# Fitting a minibinder to a methyltransferase domain-containing protein

The site on this methyltransferase domain-containing protein posed a mixed chemical problem. It presented an arginine-rich helix, scattered acidic groups, and loops bearing phenylalanines. A binder had to cover nonpolar surface while finding partners for the polar groups that it shielded from water.

Target sequence: MASGTPERRQIRFDVLSQVGNMAGASVLDIGCGFGDFYQYLKDRDIRAKYTGYDINGDLIKICRNKFPEADFEVKDIQKDTIFEKFDFVFSSQTFNNKLQYDDNEKVIKDVLKKAYDICTDRGGVAVDMITSYVDFKEARLHYYKPEEIFSYCKTLTKRVVLRHDYPLFEFAVYMYKDFKGWGKNDTK

Starting binder, 66 residues: SDYEEIVAFFQVQEDILDNIMDDPEEHIAFLEDLLEEAEKEGDEDKAKILREVLAEAREQLEELRQ

Structure prediction before any mutation:
Amino acid sequence: MASGTPERRQIRFDVLSQVGNMAGASVLDIGCGFGDFYQYLKDRDIRAKYTGYDINGDLIKICRNKFPEADFEVKDIQKDTIFEKFDFVFSSQTFNNKLQYDDNEKVIKDVLKKAYDICTDRGGVAVDMITSYVDFKEARLHYYKPEEIFSYCKTLTKRVVLRHDYPLFEFAVYMYKDFKGWGKNDTK
Amino acid sequence: SDYEEIVAFFQVQEDILDNIMDDPEEHIAFLEDLLEEAEKEGDEDKAKILREVLAEAREQLEELRQ
Repeated sequence: MASGTPERRQIRFDVLSQVGNMAGASVLDIGCGFGDFYQYLKDRDIRAKYTGYDINGDLIKICRNKFPEADFEVKDIQKDTIFEKFDFVFSSQTFNNKLQYDDNEKVIKDVLKKAYDICTDRGGVAVDMITSYVDFKEARLHYYKPEEIFSYCKTLTKRVVLRHDYPLFEFAVYMYKDFKGWGKNDTK
Repeated sequence: SDYEEIVAFFQVQEDILDNIMDDPEEHIAFLEDLLEEAEKEGDEDKAKILREVLAEAREQLEELRQ
């Protein structure tokens, strides 16, 4: 592991966790990888009902062996129907690889929409990705325009936070369900 | 094996995504450090992937200098 990686990962997960209080809540981690976010929750004694999704079955096998107390499932978040709701829905750096046969912008918007739809009123969605506000872009990666992601999130809800204030070349968005009755008498 | 190659691929991807650099020379230096570490540990699956990624990164730097 390269020098400084644990510190960068800690900063990233700290920012994601600021979406809300996960104690006693149900949590979905889309693209859970090797289970690093779950490990973060354990290390911080954040007791959530965690479920990890990843499209890669080998990664899920690793997660199940490492964390037998948590739920891990092989899922294609884009194709599979998700019947369960979760208080908090996360995805960290999951969609940054440049797609050859698909549109990264369409994929991230579809995922944000689904994450929003399966999130409960009490929780929120937190998703991070690489920012286009850099001087160098690696050819293998897709860099997202934070203002365009924020604008898309605003089509789903009035309650959106954009975090682009921490010392990594990335940003996070939080989405919450609208307050009950918010904008009820708001005519165009 | 396919399993070990898949795991190495995702380890490299995770290392890159955890260490995004705003400079192409820093990016290459980071990849070189990762490759050196993989070679010292005898992790040939990871080293093979890093050699390919590093070659592409070096090609990209040459294109930027034009």

All structures here, and all gains, losses and ties, were computed rather than measured.

The binder's first helix ran past target F34 toward target R9 and R12. The following loop met target I130 and F169, while helices 2 and 3 lay against the target loop from F136 to R140. Each candidate carried swaps made in the parent sequence, meaning the best design up to that point. Target residues are labelled as such, and all others belong to the binder.

## 1. D22E + E37Q

D22E + E37Q was predicted to bind far worse than the parent sequence. In the binder's loop, D22 had rested against target V134, D135 and F169 and hydrogen-bonded to the backbone of target D135 and F136. E37, in helix 2, had only grazed target M1. The candidate could not be placed reliably, leaving its new contacts unknown, and it was dropped.

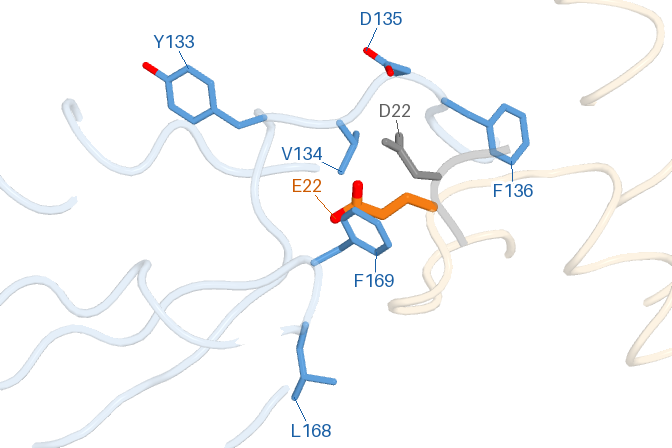
D22E, overlaid on the parent's pose near target V134, D135, F136 and F169, with the old side chain gray, the new one orange and target residues blue. Each close-up shows one of several predicted models, with close polar atoms joined by dashes; the text follows the consensus of the predictions, so the two can differ.

## 2. V7M + D18Y

Predicted binding fell sharply with V7M + D18Y, and neither swap was kept. In helix 1, V7 had touched target F34, while D18 had formed salt bridges with target R9 and R12. Neutral tyrosine cannot replace that charge pairing. This was a plausible cause, although no dependable structure emerged to check it.

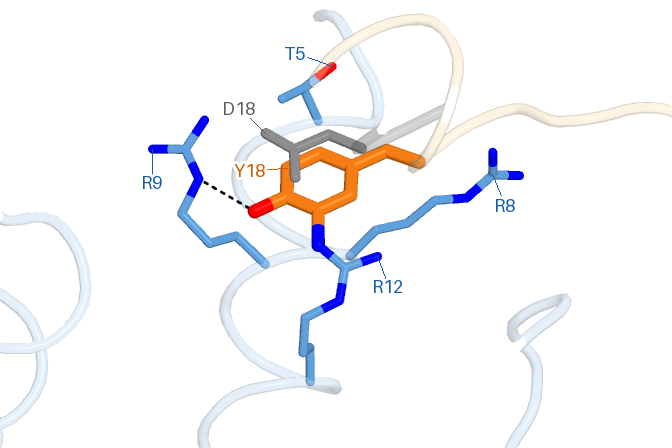
D18Y beside target T5, R8, R9 and R12.

## 3. D22E + V53F

D22E + V53F was far inferior by the score and was discarded. E22 retained contact with target F169 but lost aspartate's backbone hydrogen bonds and its packing against target V134 and D135. In helix 3, F53 lay against target R140, as valine had. Glutamate's extra methylene may have spoiled the close fit of this parent's loop.

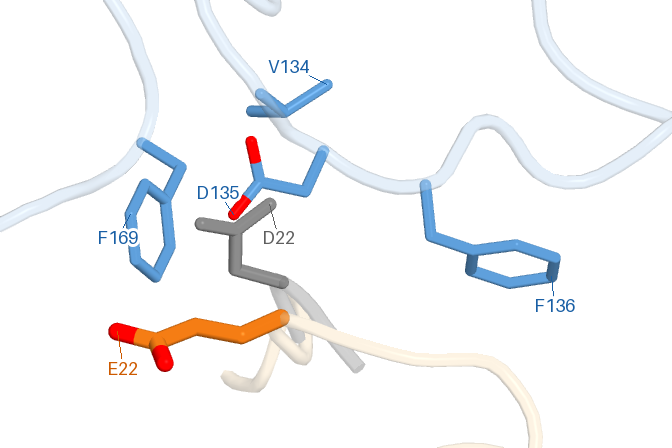
D22E with target V134, D135, F136 and F169.

## 4. F30M + E52I

F30M + E52I was expected to be a weaker binder, so the parent sequence stood. In helix 2, methionine only brushed target A2, where phenylalanine had packed. In helix 3, I52 lost glutamate's marginal contact with target R140. D22 also shifted to bonding through its own backbone, suggesting that the cost may have extended beyond the swapped positions.

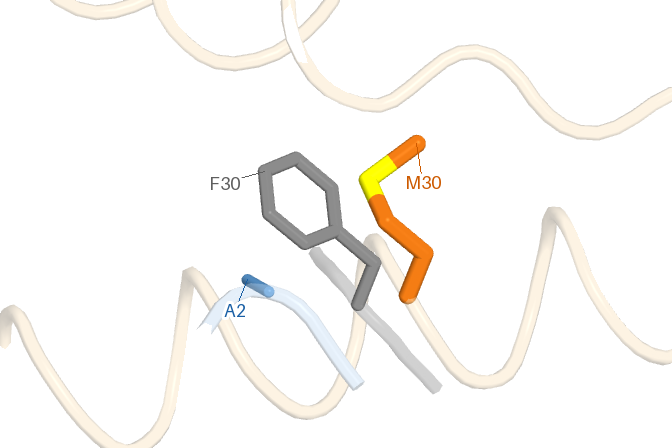
F30M next to target A2.

## 5. I20F + V53W

I20F + V53W greatly reduced predicted binding and was set aside. Loop residue I20 had nestled against target I130 and F169, and V53 against target R140. Both replacements added aromatic bulk and might have crowded the interface, but without a trustworthy pose neither could be singled out.

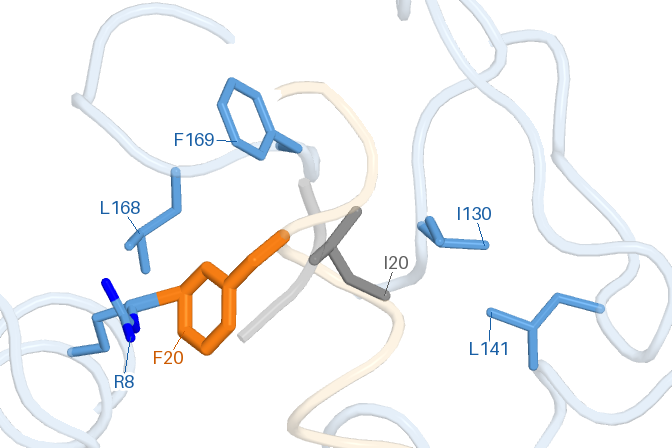
I20F among target R8, I130, L141 and F169.

## 6. I6N + F10A + D23T

I6N + F10A + D23T was predicted to bind better and became the parent sequence. Where I6 had scarcely reached target N56 and D58, N6 hydrogen-bonded to both, plausibly because an amide suited this polar patch. One turn along helix 1, A10 kept contact with target F34 and L59 but no longer met target N56. Loop position 23 still only skimmed target F136.

Elsewhere, D33 gained packing against target M1, and D22 lost its contacts with target V134 and D135. The improvement belonged to the three swaps together.

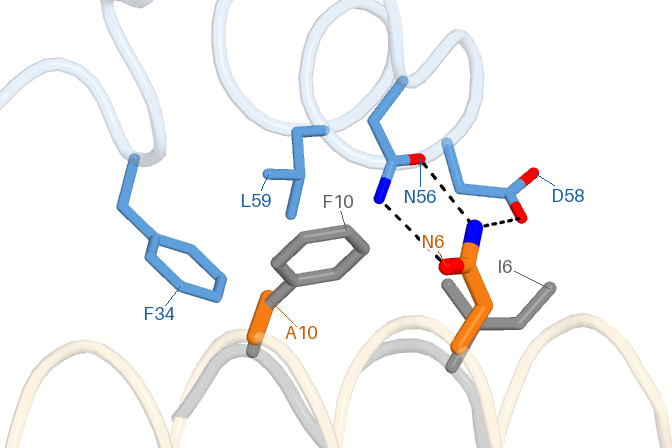
F10A and I6N with target F34, N56, D58 and L59.

## 7. D18E + M21Y + D22N

Predicted binding was essentially unchanged by D18E + M21Y + D22N, which was not adopted. E18 kept the salt bridge to target R9, traded the one to target R12 for a backbone hydrogen bond, and approached the like charge of target D36. In the loop, Y21 settled against target R8, and N22 hydrogen-bonded to target D135. These gains may have offset losses at position 18 and neighbouring L17.

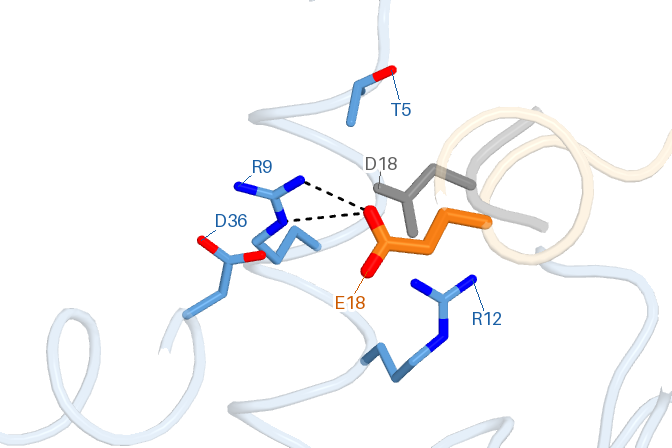
D18E near target T5, R9, R12 and D36.

## 8. N6Q + E14L + Q60R

N6Q + E14L + Q60R was expected to be a much weaker binder and was rejected. All three original residues had made polar contacts: N6 with target N56 and D58, E14 with target R9, and Q60, in helix 3, with the backbone of target K137 and A139. The candidate's placement was too uncertain to show which survived.

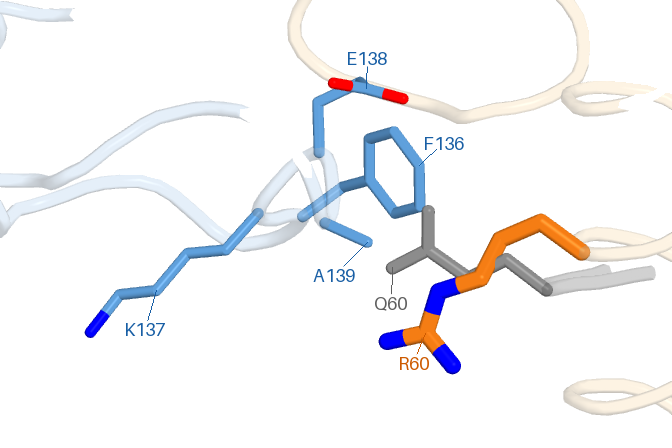
Q60R alongside target F136, K137, E138 and A139.

## 9. N6Q + D18Y

By the score, N6Q + D18Y was far inferior, and the parent sequence remained. The longer amide at position 6 lost its hydrogen bonds. Y18 lay against target R9 and R12 without pairing their charges, and E14 also lost its salt bridge to target R9. As in candidate 2, tyrosine seemed a poor substitute for an acid, though it was never tested alone.

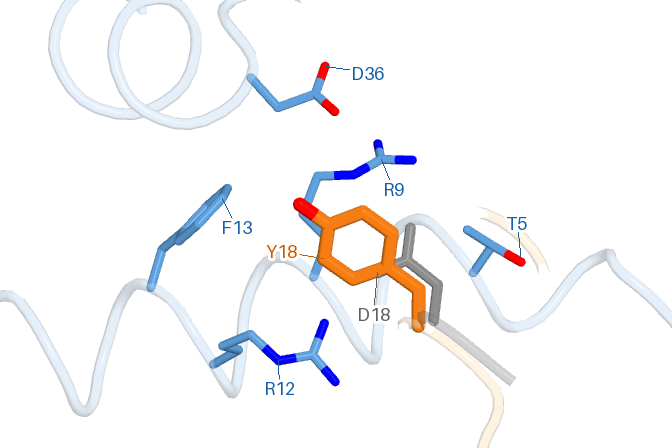
D18Y with target T5, R9, R12, F13 and D36.

## 10. N6T + E14R

N6T + E14R left predicted binding about level and was not carried forward. T6 made only glancing contact with target N56 and D58. In helix 1, E14 had paired with target R9 while sitting near acidic target D36. R14 reversed that arrangement and added packing against target F34. Either charge thus met both attraction and repulsion, which may explain the tolerance.

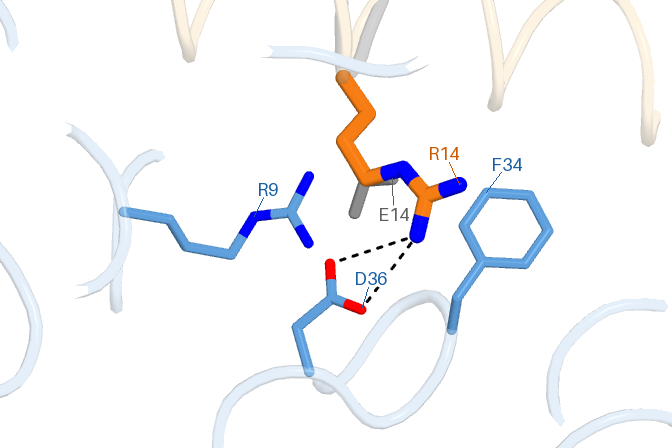
E14R beside target R9, F34 and D36.

## 11. A10N + V53Q

A10N + V53Q was predicted to bind about as well as the parent sequence, which was retained. N10 still touched target F34 and L59, and Q53 still lay against target R140, although D33 lost its packing against target M1. Both swapped positions apparently accommodated a modest polar side chain.

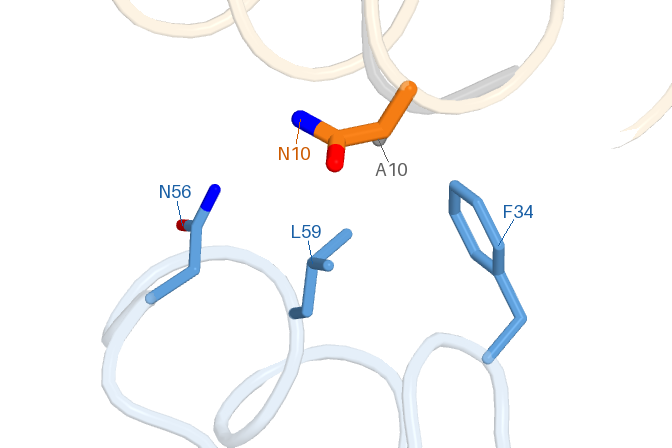
A10N near target F34, N56 and L59.

## 12. Q11K + L64F

Q11K + L64F reduced predicted binding and was dropped. In helix 1, K11 preserved glutamine's contact with target F34. Near the end of helix 3, however, F64 found no lasting partner, whereas leucine had rested against target F136. That loss may have mattered, as may the added positive charge.

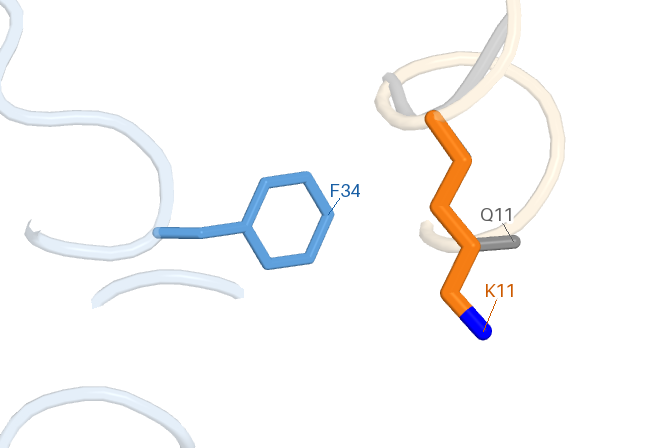
Q11K next to target F34.

## 13. N6H + A10I + L64W

N6H + A10I + L64W was predicted to bind much worse and was not kept. H6 hydrogen-bonded to target N56 but merely packed against target D58, and I10 retained alanine's partners. W64 left target F136 and only grazed target D135. A second aromatic had therefore failed to reproduce leucine's contact, though these changes did not clearly explain so large a drop.

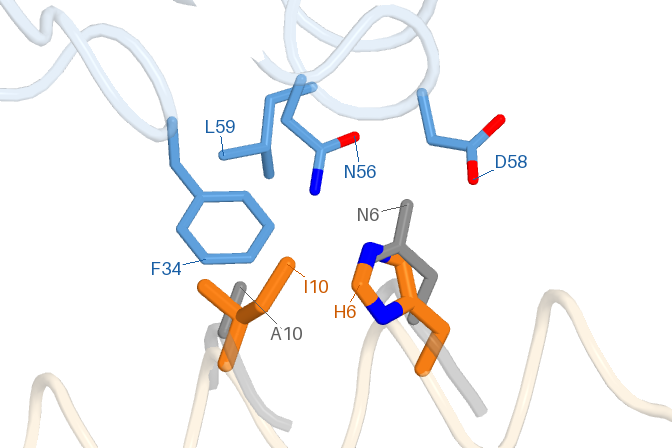
A10I and N6H with target F34, N56, D58 and L59.

## 14. V7I + D18S + D33N

A large reduction in predicted binding followed V7I + D18S + D33N, leaving the parent sequence in place. I7 added target D58 to valine's contacts with target F34 and I62. Short, neutral S18 lost the arginine salt bridges, and N33, in helix 2, let go of target M1. The missing charge at position 18 was again a likely contributor.

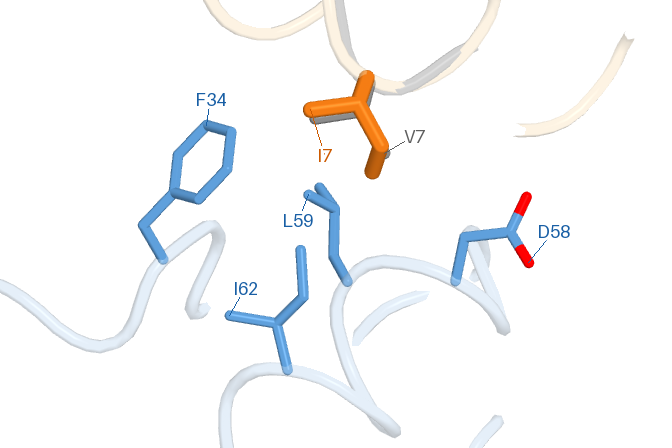
V7I among target F34, D58, L59 and I62.

## 15. E14K + D22Y + H27Y

E14K + D22Y + H27Y was inferior by the score and was discarded. K14 paired with target D36, much as arginine had. In helix 2, Y27 kept histidine's packing against target F136 and E138 and added a hydrogen bond to the latter. Y22 lost contact with target F169, perhaps the costliest change, although Q60 also stopped packing against target A139.

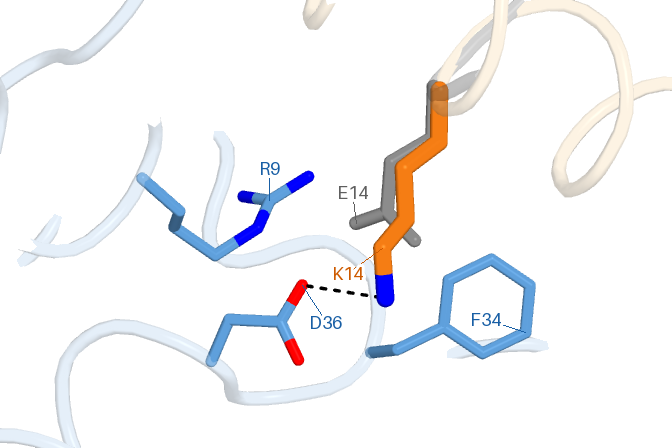
E14K near target R9, F34 and D36.

## 16. D22E + V53F

D22E + V53F improved predicted binding, and both swaps were kept. E22 lay against target F169 and F53 against target R140, just as their predecessors had, so the contacts did not explain the gain. An aromatic face may have suited arginine's flat guanidinium group.

The same pair had fared far worse in candidate 3. There, D22 had backbone hydrogen bonds to lose, whereas in this parent it touched only target F169. Lengthening it may therefore have cost less.

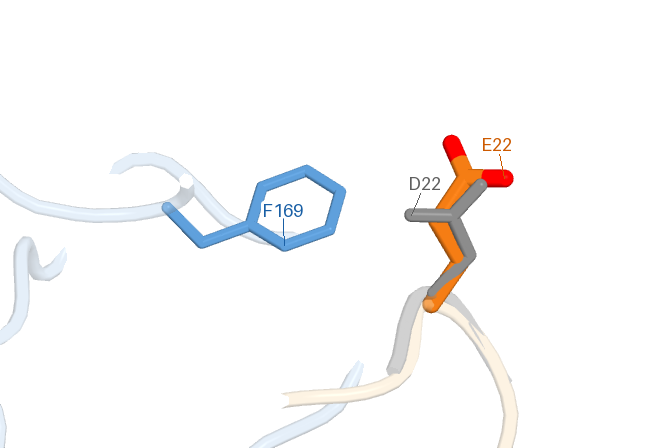
D22E beside target F169.

## The resulting design and what the target favored

The best design carried I6N + F10A + D22E + D23T + V53F. It was predicted to bind far better than the start, with a confidently modelled interface.

Final sequence: SDYEENVAFAQVQEDILDNIMETPEEHIAFLEDLLEEAEKEGDEDKAKILREFLAEAREQLEELRQ

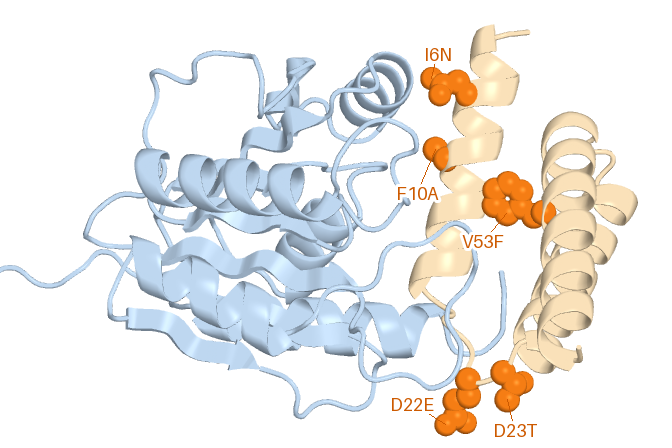
The final complex, with the target pale blue, the binder pale orange and side chains that differ from the start as orange spheres.

Along helix 1, the predictions favored an acid at position 18 facing target R9 and R12. They also favored N6 bonding to target N56 and D58, with compact V7 and A10 against target F34. Threonine at 6, asparagine at 10 and arginine at 14 were each tolerated in combination. Q13, L17 and N19 made further contacts but were never varied.

Beyond that helix, the favored design placed aliphatic I20 against target I130 and F169, E22 against target F169, and aromatic F53 against target R140. P24, H27, Q60 and L64 gathered around target F136, with the Q60 amide bonding to the nearby target backbone.

The predictions disfavored candidates that neutralized position 18, put glutamine at 6, or introduced aromatics at 20, 22 or 64. These preferences were inferred from combined swaps, and the value of a swap could depend on the parent sequence that received it.